Biochemist: The target is an ATP-binding cassette domain-containing protein.

Its sequence is: MIECKKISKTFGKTTVLKDFDYIVGETGLHTVTGPSGRGKTTLARLIMGLERPDSGEILYKEGIRISPVFPENRLIPTLTCLENVEYAAKNRAKSREMLHRLKLGGWEDAYPGQLSSGMKRRVALARALAYGGNILILDEPFAGLDAALKSYVLELLLYHGKTMPVLLFSHEVALVKPVSHHFLDLQMLPKSY

The starting minibinder is: MEKTPEEQYKEFKKLLKKALEKSKSGKEEEKRHFASLLKKFAKMSKKDQELLITDFKIFYFLR

In silico complex, binder last:
């Protein structure tokens, strides 16, 4: 689906990636782990097309549509939960369904200021799922969730992984590694100087 | 250069029109949805308007 070919990225004097090769296949859960500041979010933004590599190239399959989840929730404070999902999905019934799947049934008319951090995270997840891209790319989607909700969200991502690629950036190695179809720990890559 | 409220409104209206043209579903329902969203957009703060424009581009026009 997506191929990174010898990509490099440096910010000032900090090299985040050096001659990095990576492949996101046609299906399955692809996980990328590493400590805060190692470059998970940088790689996520490069693959999403929000940043350009300094060298190398990123190739995308024709007709790709990315469903993104960012580290920050990016909820619009003056829109309800339902409206925050619906502007992406263009379908009210699907938007309600996704909010319900993320255990937010009854909260459709609430505003982000009325939500816990974990509830805001789940609205952002519902928005990405309701949009219905053909690749799901998630940066720290478990933030603010308790253990039961983390397990539930992970099961949901594995379900989607049966029919499309899911690319998951997380620091929670113990949670994601055992169930990953493809696993990469950025901490294990050679550092460039 | 900082955009005026009128320039931001026109930009978002243009984005909604492009998204509608790319849609394969029933255009009348989507037109009503986008008209409602545009009305809410006009009442948002400048910061929230910029966020919606950015995220709308990501969802509908990201490569």
């Amino acid at each position: 689906m997506i191929e990174c070919k010898k990509i490099s990225k440096t910010f000032g004097k900090t090299t985040v990636l050096k001659d990095f090769d990576y492949i996101v296949g046609e299906t399955g859960l692809h996980t990328v782990t590493g400590p805060s500041g190692r470059g998970k979010t940088t790689l996520a933004r490069l693959i999403m097309g929000l940043e350009r590599p300094d060298s190398g190239e990123i190739l995308y399959k024709e007709g790709i549509r990315i469903s993104p989840v960012f580290p920050e929730n990016r909820l619009i404070p003056t829109l309800t939960c339902l409206e925050n999902v619906e502007y992406a999905a263009k379908n009210r019934a699907k938007s309600r369904e996704m909010l319900h799947r993320l255990k937010l049934g009854g909260w459709e008319d609430a505003y982000p200021g009325q939500l816990s951090s974990g509830m805001k995270r789940r609205v952002a997840l519902a928005r990405a799922l309701a949009y219905g891209g053909n690749i799901l790319i998630l940066d720290e989607p478990f933030a603010g969730l308790d253990a039961a909700l983390k397990s539930y969200v992970l099961e949901l991502l594995l379900y989607h992984g049966k029919t499309m690629p899911v690319l998951l950036f997380s620091h929670e190695v113990a949670l994601v590694k055992p169930v990953s179809h493809h696993f990469l720990d950025l901490q294990m890559l050679p550092k460039s100087y | 250069m900082e955009k005026t409220p009128e320039e931001q409104y026109k930009e978002f209206k243009k984005l909604l029109k492009k998204a509608l043209e790319k849609s394969k579903s029933g255009k009348e329902e989507e037109k009503r949805h986008f008209a409602s969203l545009l009305k809410k957009f006009a009442k948002m703060s400048k910061k929230d308007q910029e966020l919606l424009i950015t995220d709308f581009k990501i969802f509908y026009f990201l490569r």

Structural biologist: Every structure and every shift in binding we discuss is a computed prediction, with no measurement to confirm it.

Biochemist: With the starting design as the reference, what does p.Ile58Met do?

Structural biologist: It leaves predicted binding about the same, so the reference stays. In the binder's third helix, Met58 rests against target Leu50 and Phe70, just as isoleucine does. That hydrophobic patch seems to accept either shape.

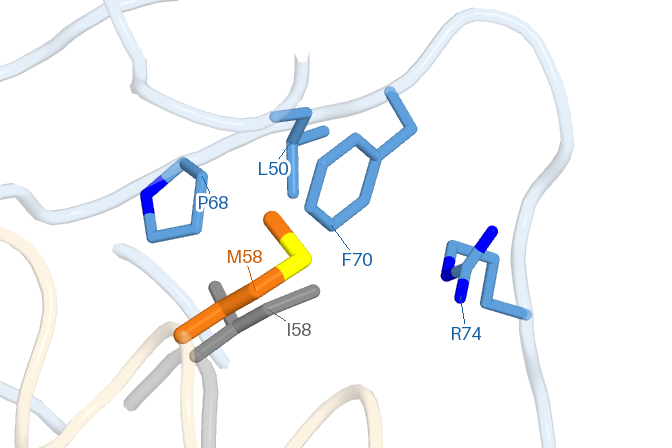
Binder p.Ile58Met, with the old side chain in gray, the new one in orange, and target Leu50, Pro68, Phe70 and Arg74 in blue. In every panel, a dashed line is a polar contact in that particular model; a bond that most other predictions lack is treated as absent in the text.

Biochemist: What about p.Leu52Ala, in the same helix?

Structural biologist: That is predicted to weaken binding, and it is dropped. Binder Leu52 lies against target Ile76 and Tyr87. Alanine is probably too short to cover them, but the mutant cannot be placed reliably on the target, so its contacts are unknown.

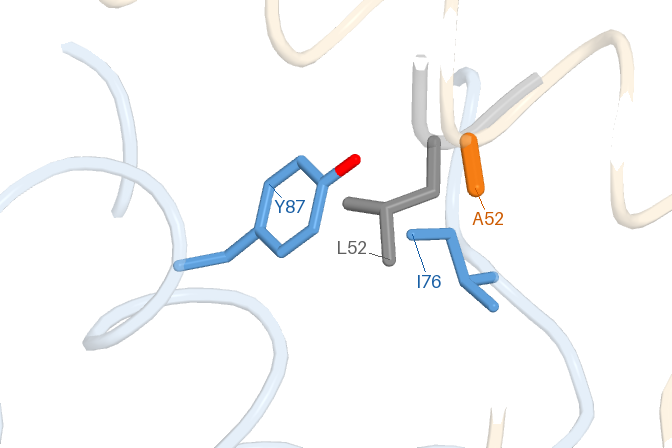
Binder p.Leu52Ala beside target Ile76 and Tyr87.

Biochemist: And p.Asp55Leu?

Structural biologist: Predicted binding hardly moves, so aspartate stays. Binder Asp55, in helix three, forms a salt bridge with target Arg74. Leucine gives that up but touches target Arg74, Ile76 and Tyr87, so nonpolar contact may compensate for the lost charge pair.

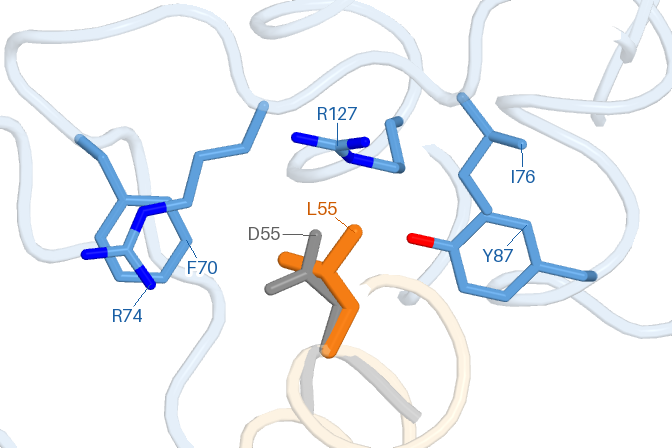
Binder p.Asp55Leu with target Arg74, Ile76 and Tyr87 among its neighbors.

Biochemist: How does p.Leu52Phe + p.Arg63Ala fare?

Structural biologist: Binding is predicted to weaken, and neither mutation is kept. In the reference, binder Leu52 meets target Ile76 and Tyr87, while the binder's terminal Arg63 grazes target Ile64. The mutant has no trustworthy bound arrangement, so contacts cannot tell us which change matters.

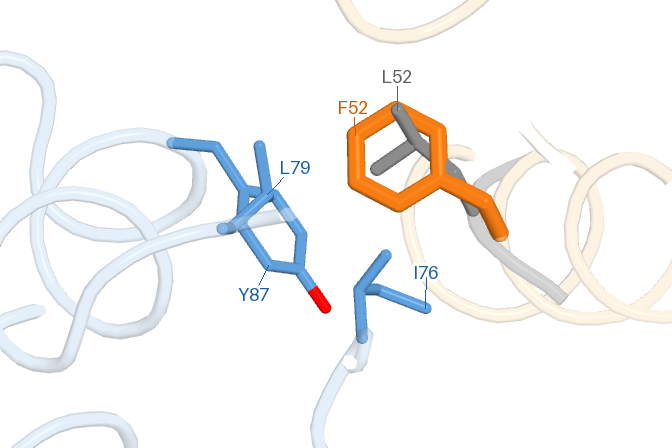
Binder p.Leu52Phe near target Ile76, Leu79 and Tyr87.

Biochemist: What happens with p.Phe59Tyr?

Structural biologist: No real change in binding is predicted, and the reference stands. Either ring at this helix-three position contacts target Pro68, Ala88 and Tyr131, with a backbone hydrogen bond to Tyr131. Tyrosine loses the contact with target Arg127. Elsewhere, hydrogen bonds to target Arg74 and Tyr87 appear and one to Ala88 disappears, so gains and losses may cancel.

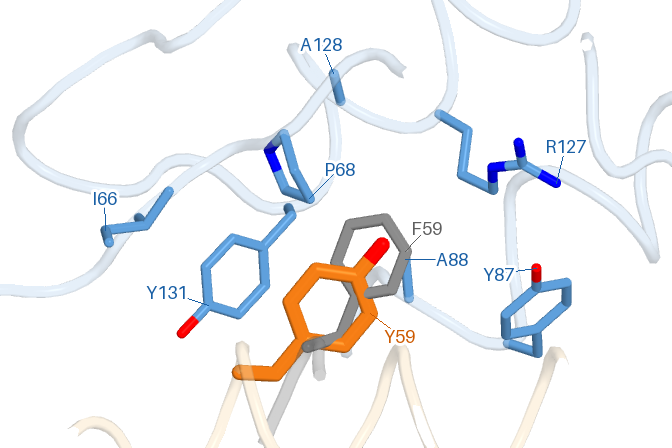
Binder p.Phe59Tyr amid target residues including Pro68, Ala88, Arg127 and Tyr131.

Biochemist: And next door in the binder, p.Tyr60His?

Structural biologist: This is predicted to strengthen binding, and the mutant becomes the reference. Like tyrosine, histidine hydrogen-bonds to the backbone of target Tyr87 and Ala88 and sits against Ala88, Lys90 and Tyr131. The smaller ring might fit more comfortably, but the unchanged contacts don't explain the gain.

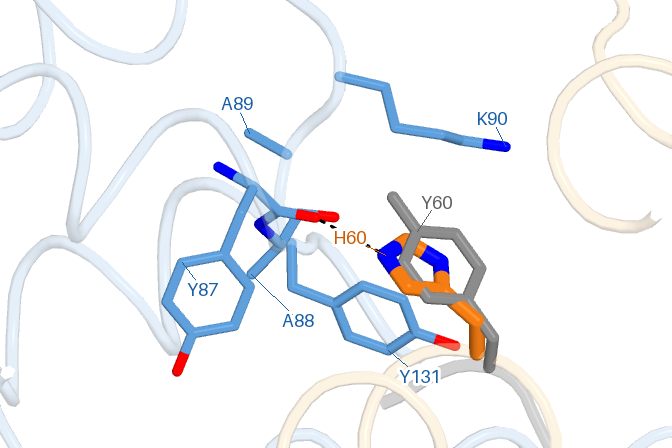
Binder p.Tyr60His alongside target Tyr87, Ala88, Lys90 and Tyr131.

Biochemist: What does p.Glu30Trp + p.Met44Gln do on that background?

Structural biologist: The pair is predicted to weaken binding greatly and is discarded. In helix two, binder Trp30 keeps glutamate's contact with target Lys90 and adds Ala89, but lacks the complementary charge. In a binder loop, Gln44 trades methionine's packing against target Ile76 and Leu79 for a hydrogen bond to Thr78. Uncovering that hydrophobic patch could be costly, though either mutation may be responsible.

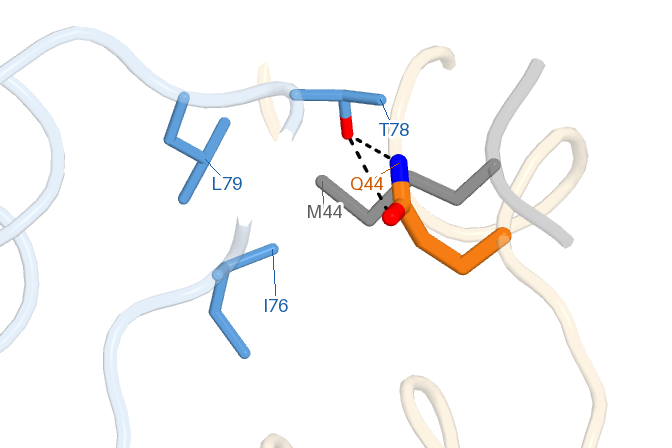
Binder p.Met44Gln with target Ile76, Thr78 and Leu79.

Biochemist: How about p.Phe34Tyr, in helix two?

Structural biologist: Binding is predicted to strengthen, so Tyr34 joins His60 in the reference. Phenylalanine leans on target Lys90, whereas tyrosine only brushes it. Binder Phe59 gains contact with target Tyr87, and binder His33 loses a hydrogen bond to the backbone of target Glu86. Any benefit may be indirect, since the local contacts don't account for it.

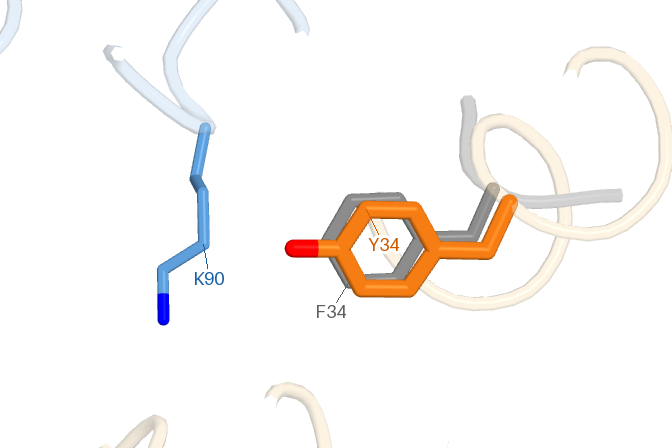
Binder p.Phe34Tyr next to target Lys90.

Biochemist: What comes of p.Glu30Tyr + p.Arg63Glu?

Structural biologist: Together they are predicted to weaken binding, so neither carries forward. Binder Glu30 only skims target Lys90, while Tyr30 hydrogen-bonds to its backbone and contacts both it and target Asn91. At the binder's tail, Glu63 loses arginine's contact with target Ile64 and finds no lasting partner. The added contacts evidently aren't enough, but the two effects can't be separated.

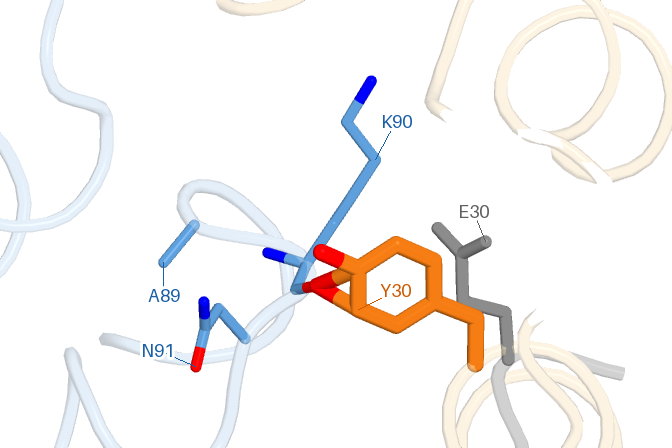
Binder p.Glu30Tyr beside target Ala89, Lys90 and Asn91.

Biochemist: And p.Glu29Asp + p.Leu37Ile, both in helix two?

Structural biologist: They are predicted to weaken binding sharply, and the reference holds. Binder position 29 has no persistent target contact with either acid. Binder Leu37 rests on target Leu79, but isoleucine only grazes Leu79 and Glu83. Binder Phe59 also loses target Tyr87, although binder His33 gains a hydrogen bond to target Glu86. Branching near the backbone may spoil the fit at 37, or aspartate may destabilize the helix.

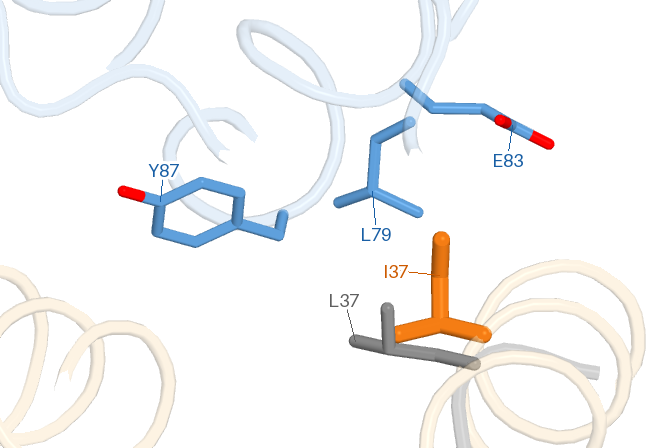
Binder p.Leu37Ile near target Leu79, Glu83 and Tyr87.

Biochemist: What is the effect of p.Arg63Leu?

Structural biologist: It is predicted to weaken binding, so arginine remains. The binder's last residue switches from target Ile64 to the target's Tyr60 and Ile66, and binder Glu30 gains a salt bridge with target Lys90. Those contacts look reasonable and leave the loss unexplained.

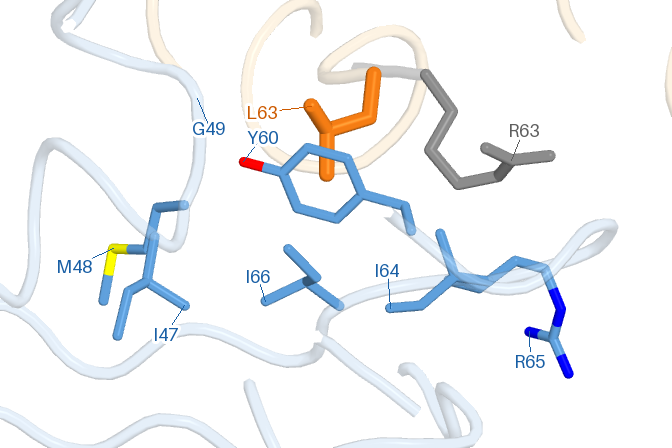
Binder p.Arg63Leu among target residues including Tyr60, Ile64 and Ile66.

Biochemist: How does p.Glu30Asp + p.Leu52Ile compare?

Structural biologist: Predicted binding is far weaker, and both are set aside. Binder Asp30, like glutamate, scarcely reaches target Lys90, and binder Ile52 retains target Ile76 and Tyr87. However, binder Leu37 shifts from target Leu79 to Tyr87, which binder Phe59 no longer touches. Isoleucine's shape may disturb the surrounding packing, but this pair doesn't isolate it.

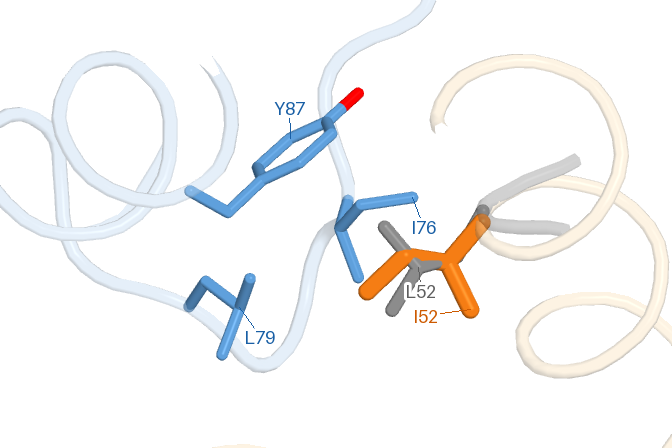
Binder p.Leu52Ile with target Ile76, Leu79 and Tyr87.

Biochemist: What about the reversion p.His60Tyr?

Structural biologist: It is predicted to weaken binding greatly, so His60 stays. Tyrosine preserves the hydrogen bonds to the backbone of target Tyr87 and Ala88 and the contact with Lys90, but lies against Tyr131 instead of Ala88. Binder Phe59 loses target Tyr87 too. Both directions of this swap favor histidine, suggesting that the smaller ring suits the site.

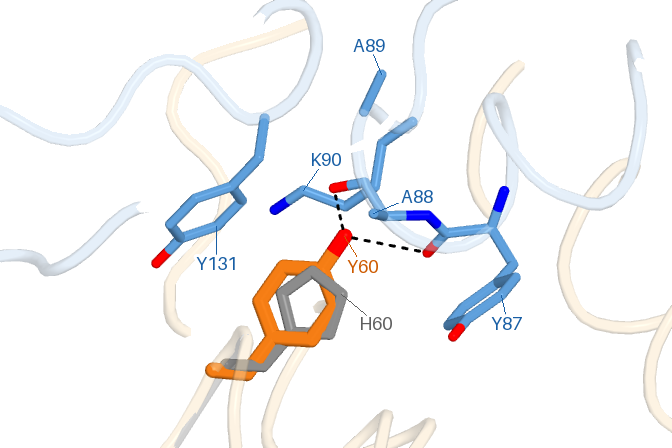
Binder p.His60Tyr alongside target Tyr87, Ala88, Lys90 and Tyr131.

Biochemist: And p.Asp55Asn + p.Leu62Arg?

Structural biologist: This mutant is predicted to strengthen binding and becomes the reference. Binder Asp55 has a salt bridge to target Arg74 and touches Tyr87. Asn55 instead hydrogen-bonds to both side chains and to the Arg74 backbone, plausibly because an amide can donate as well as accept. In the binder's tail, Arg62 only skims target Gly49 and Leu50, where leucine sits against Leu50. The new hydrogen bonds are an attractive explanation, but neither mutation appears alone.

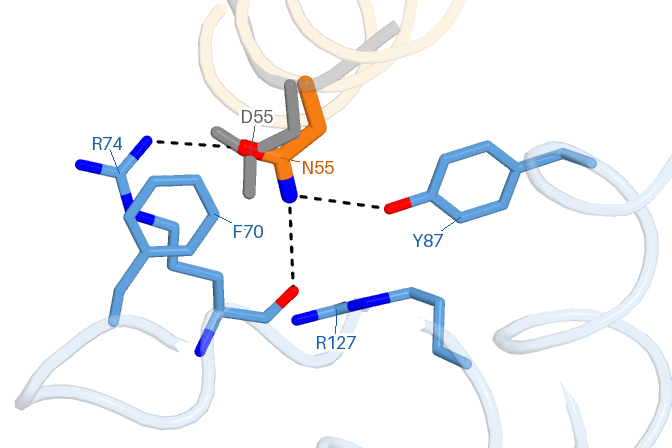
Binder p.Asp55Asn with target Phe70, Arg74, Tyr87 and Arg127.

Biochemist: What does p.Tyr34Phe + p.Leu52Phe give?

Structural biologist: Weaker predicted binding, so the reference is unchanged. Binder Phe34 restores fuller contact with target Lys90, and binder Phe52 adds target Leu79 to leucine's partners, Ile76 and Tyr87. The ring at 52 may be too bulky, but the mutant also undoes an earlier gain at 34.

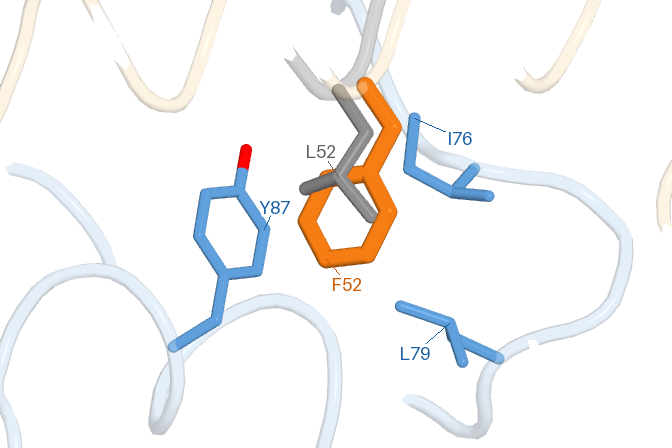
Binder p.Leu52Phe beside target Ile76, Leu79 and Tyr87.

Biochemist: How about p.Ala19Val + p.Tyr34Phe?

Structural biologist: Binding is predicted to stay about level, and neither is adopted. Binder Val19, in helix one, and Phe34 both settle against target Lys90, which their predecessors only brush. Valine might offset the loss of tyrosine, or position 34 may matter little on this background.

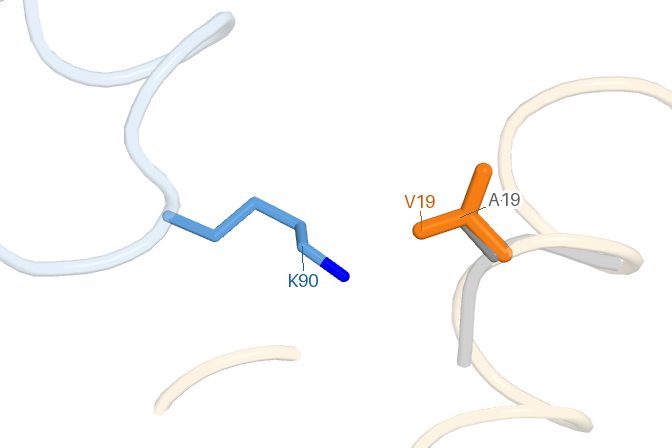
Binder p.Ala19Val next to target Lys90.

Biochemist: And p.Ser23Asp?

Structural biologist: It makes no appreciable difference to predicted binding, so serine stays. Ser23, in a binder loop, has no stable contact with the target. Aspartate just reaches target Lys90 without forming a salt bridge, so it is probably too peripheral to matter.

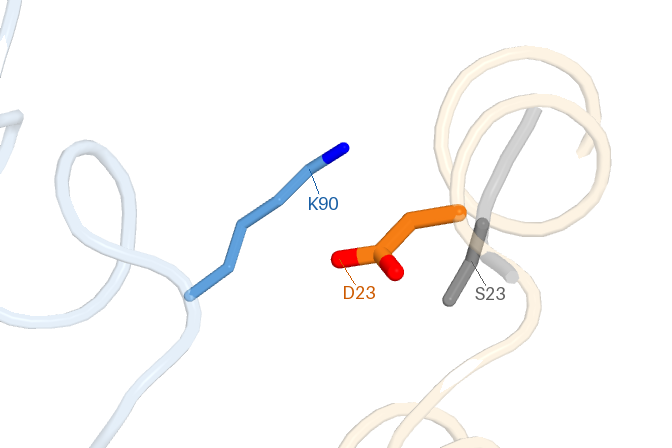
Binder p.Ser23Asp near target Lys90.

Biochemist: Which design comes out best overall?

Structural biologist: The one carrying p.Phe34Tyr + p.Asp55Asn + p.Tyr60His + p.Leu62Arg. Its interface is modelled with confidence, and it is predicted to bind far more strongly than the starting design.

Its sequence is: MEKTPEEQYKEFKKLLKKALEKSKSGKEEEKRHYASLLKKFAKMSKKDQELLITNFKIFHFRR

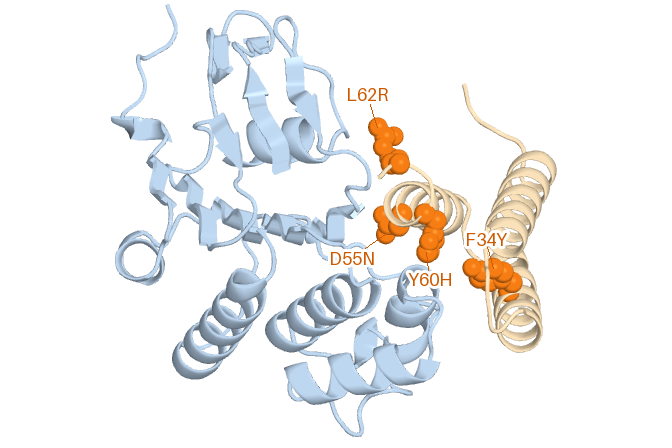
The whole final complex, with the target in pale blue, the binder in pale orange and the side chains that differ from the start as orange spheres.

Biochemist: So what does this target want from a binder?

Structural biologist: The predictions favor a largely hydrophobic face on the binder's third helix: Leu52 against target Ile76 and Tyr87, isoleucine or methionine at 58 against target Leu50 and Phe70, and phenylalanine or tyrosine at 59 against target Pro68, Ala88 and Tyr131. Binder Leu37 and Met44 extend that face over target Leu79, while binder Lys40 pairs with target Glu83.

They also favor compact polar groups that reach the target's backbone: binder His60 at target Tyr87 and Ala88, and binder Asn55 at target Arg74, the latter judged only together with Arg62. Binder Arg63 is preferred over leucine, and Tyr34, less clearly, over phenylalanine.

They argue against tyrosine at binder position 60 and alanine at 52. With less certainty, because the mutations come in pairs, they also disfavor reshaping Leu52 or Leu37, making Met44 polar or replacing Glu30. Extra contact around target Lys90 is no dependable route to stronger predicted binding.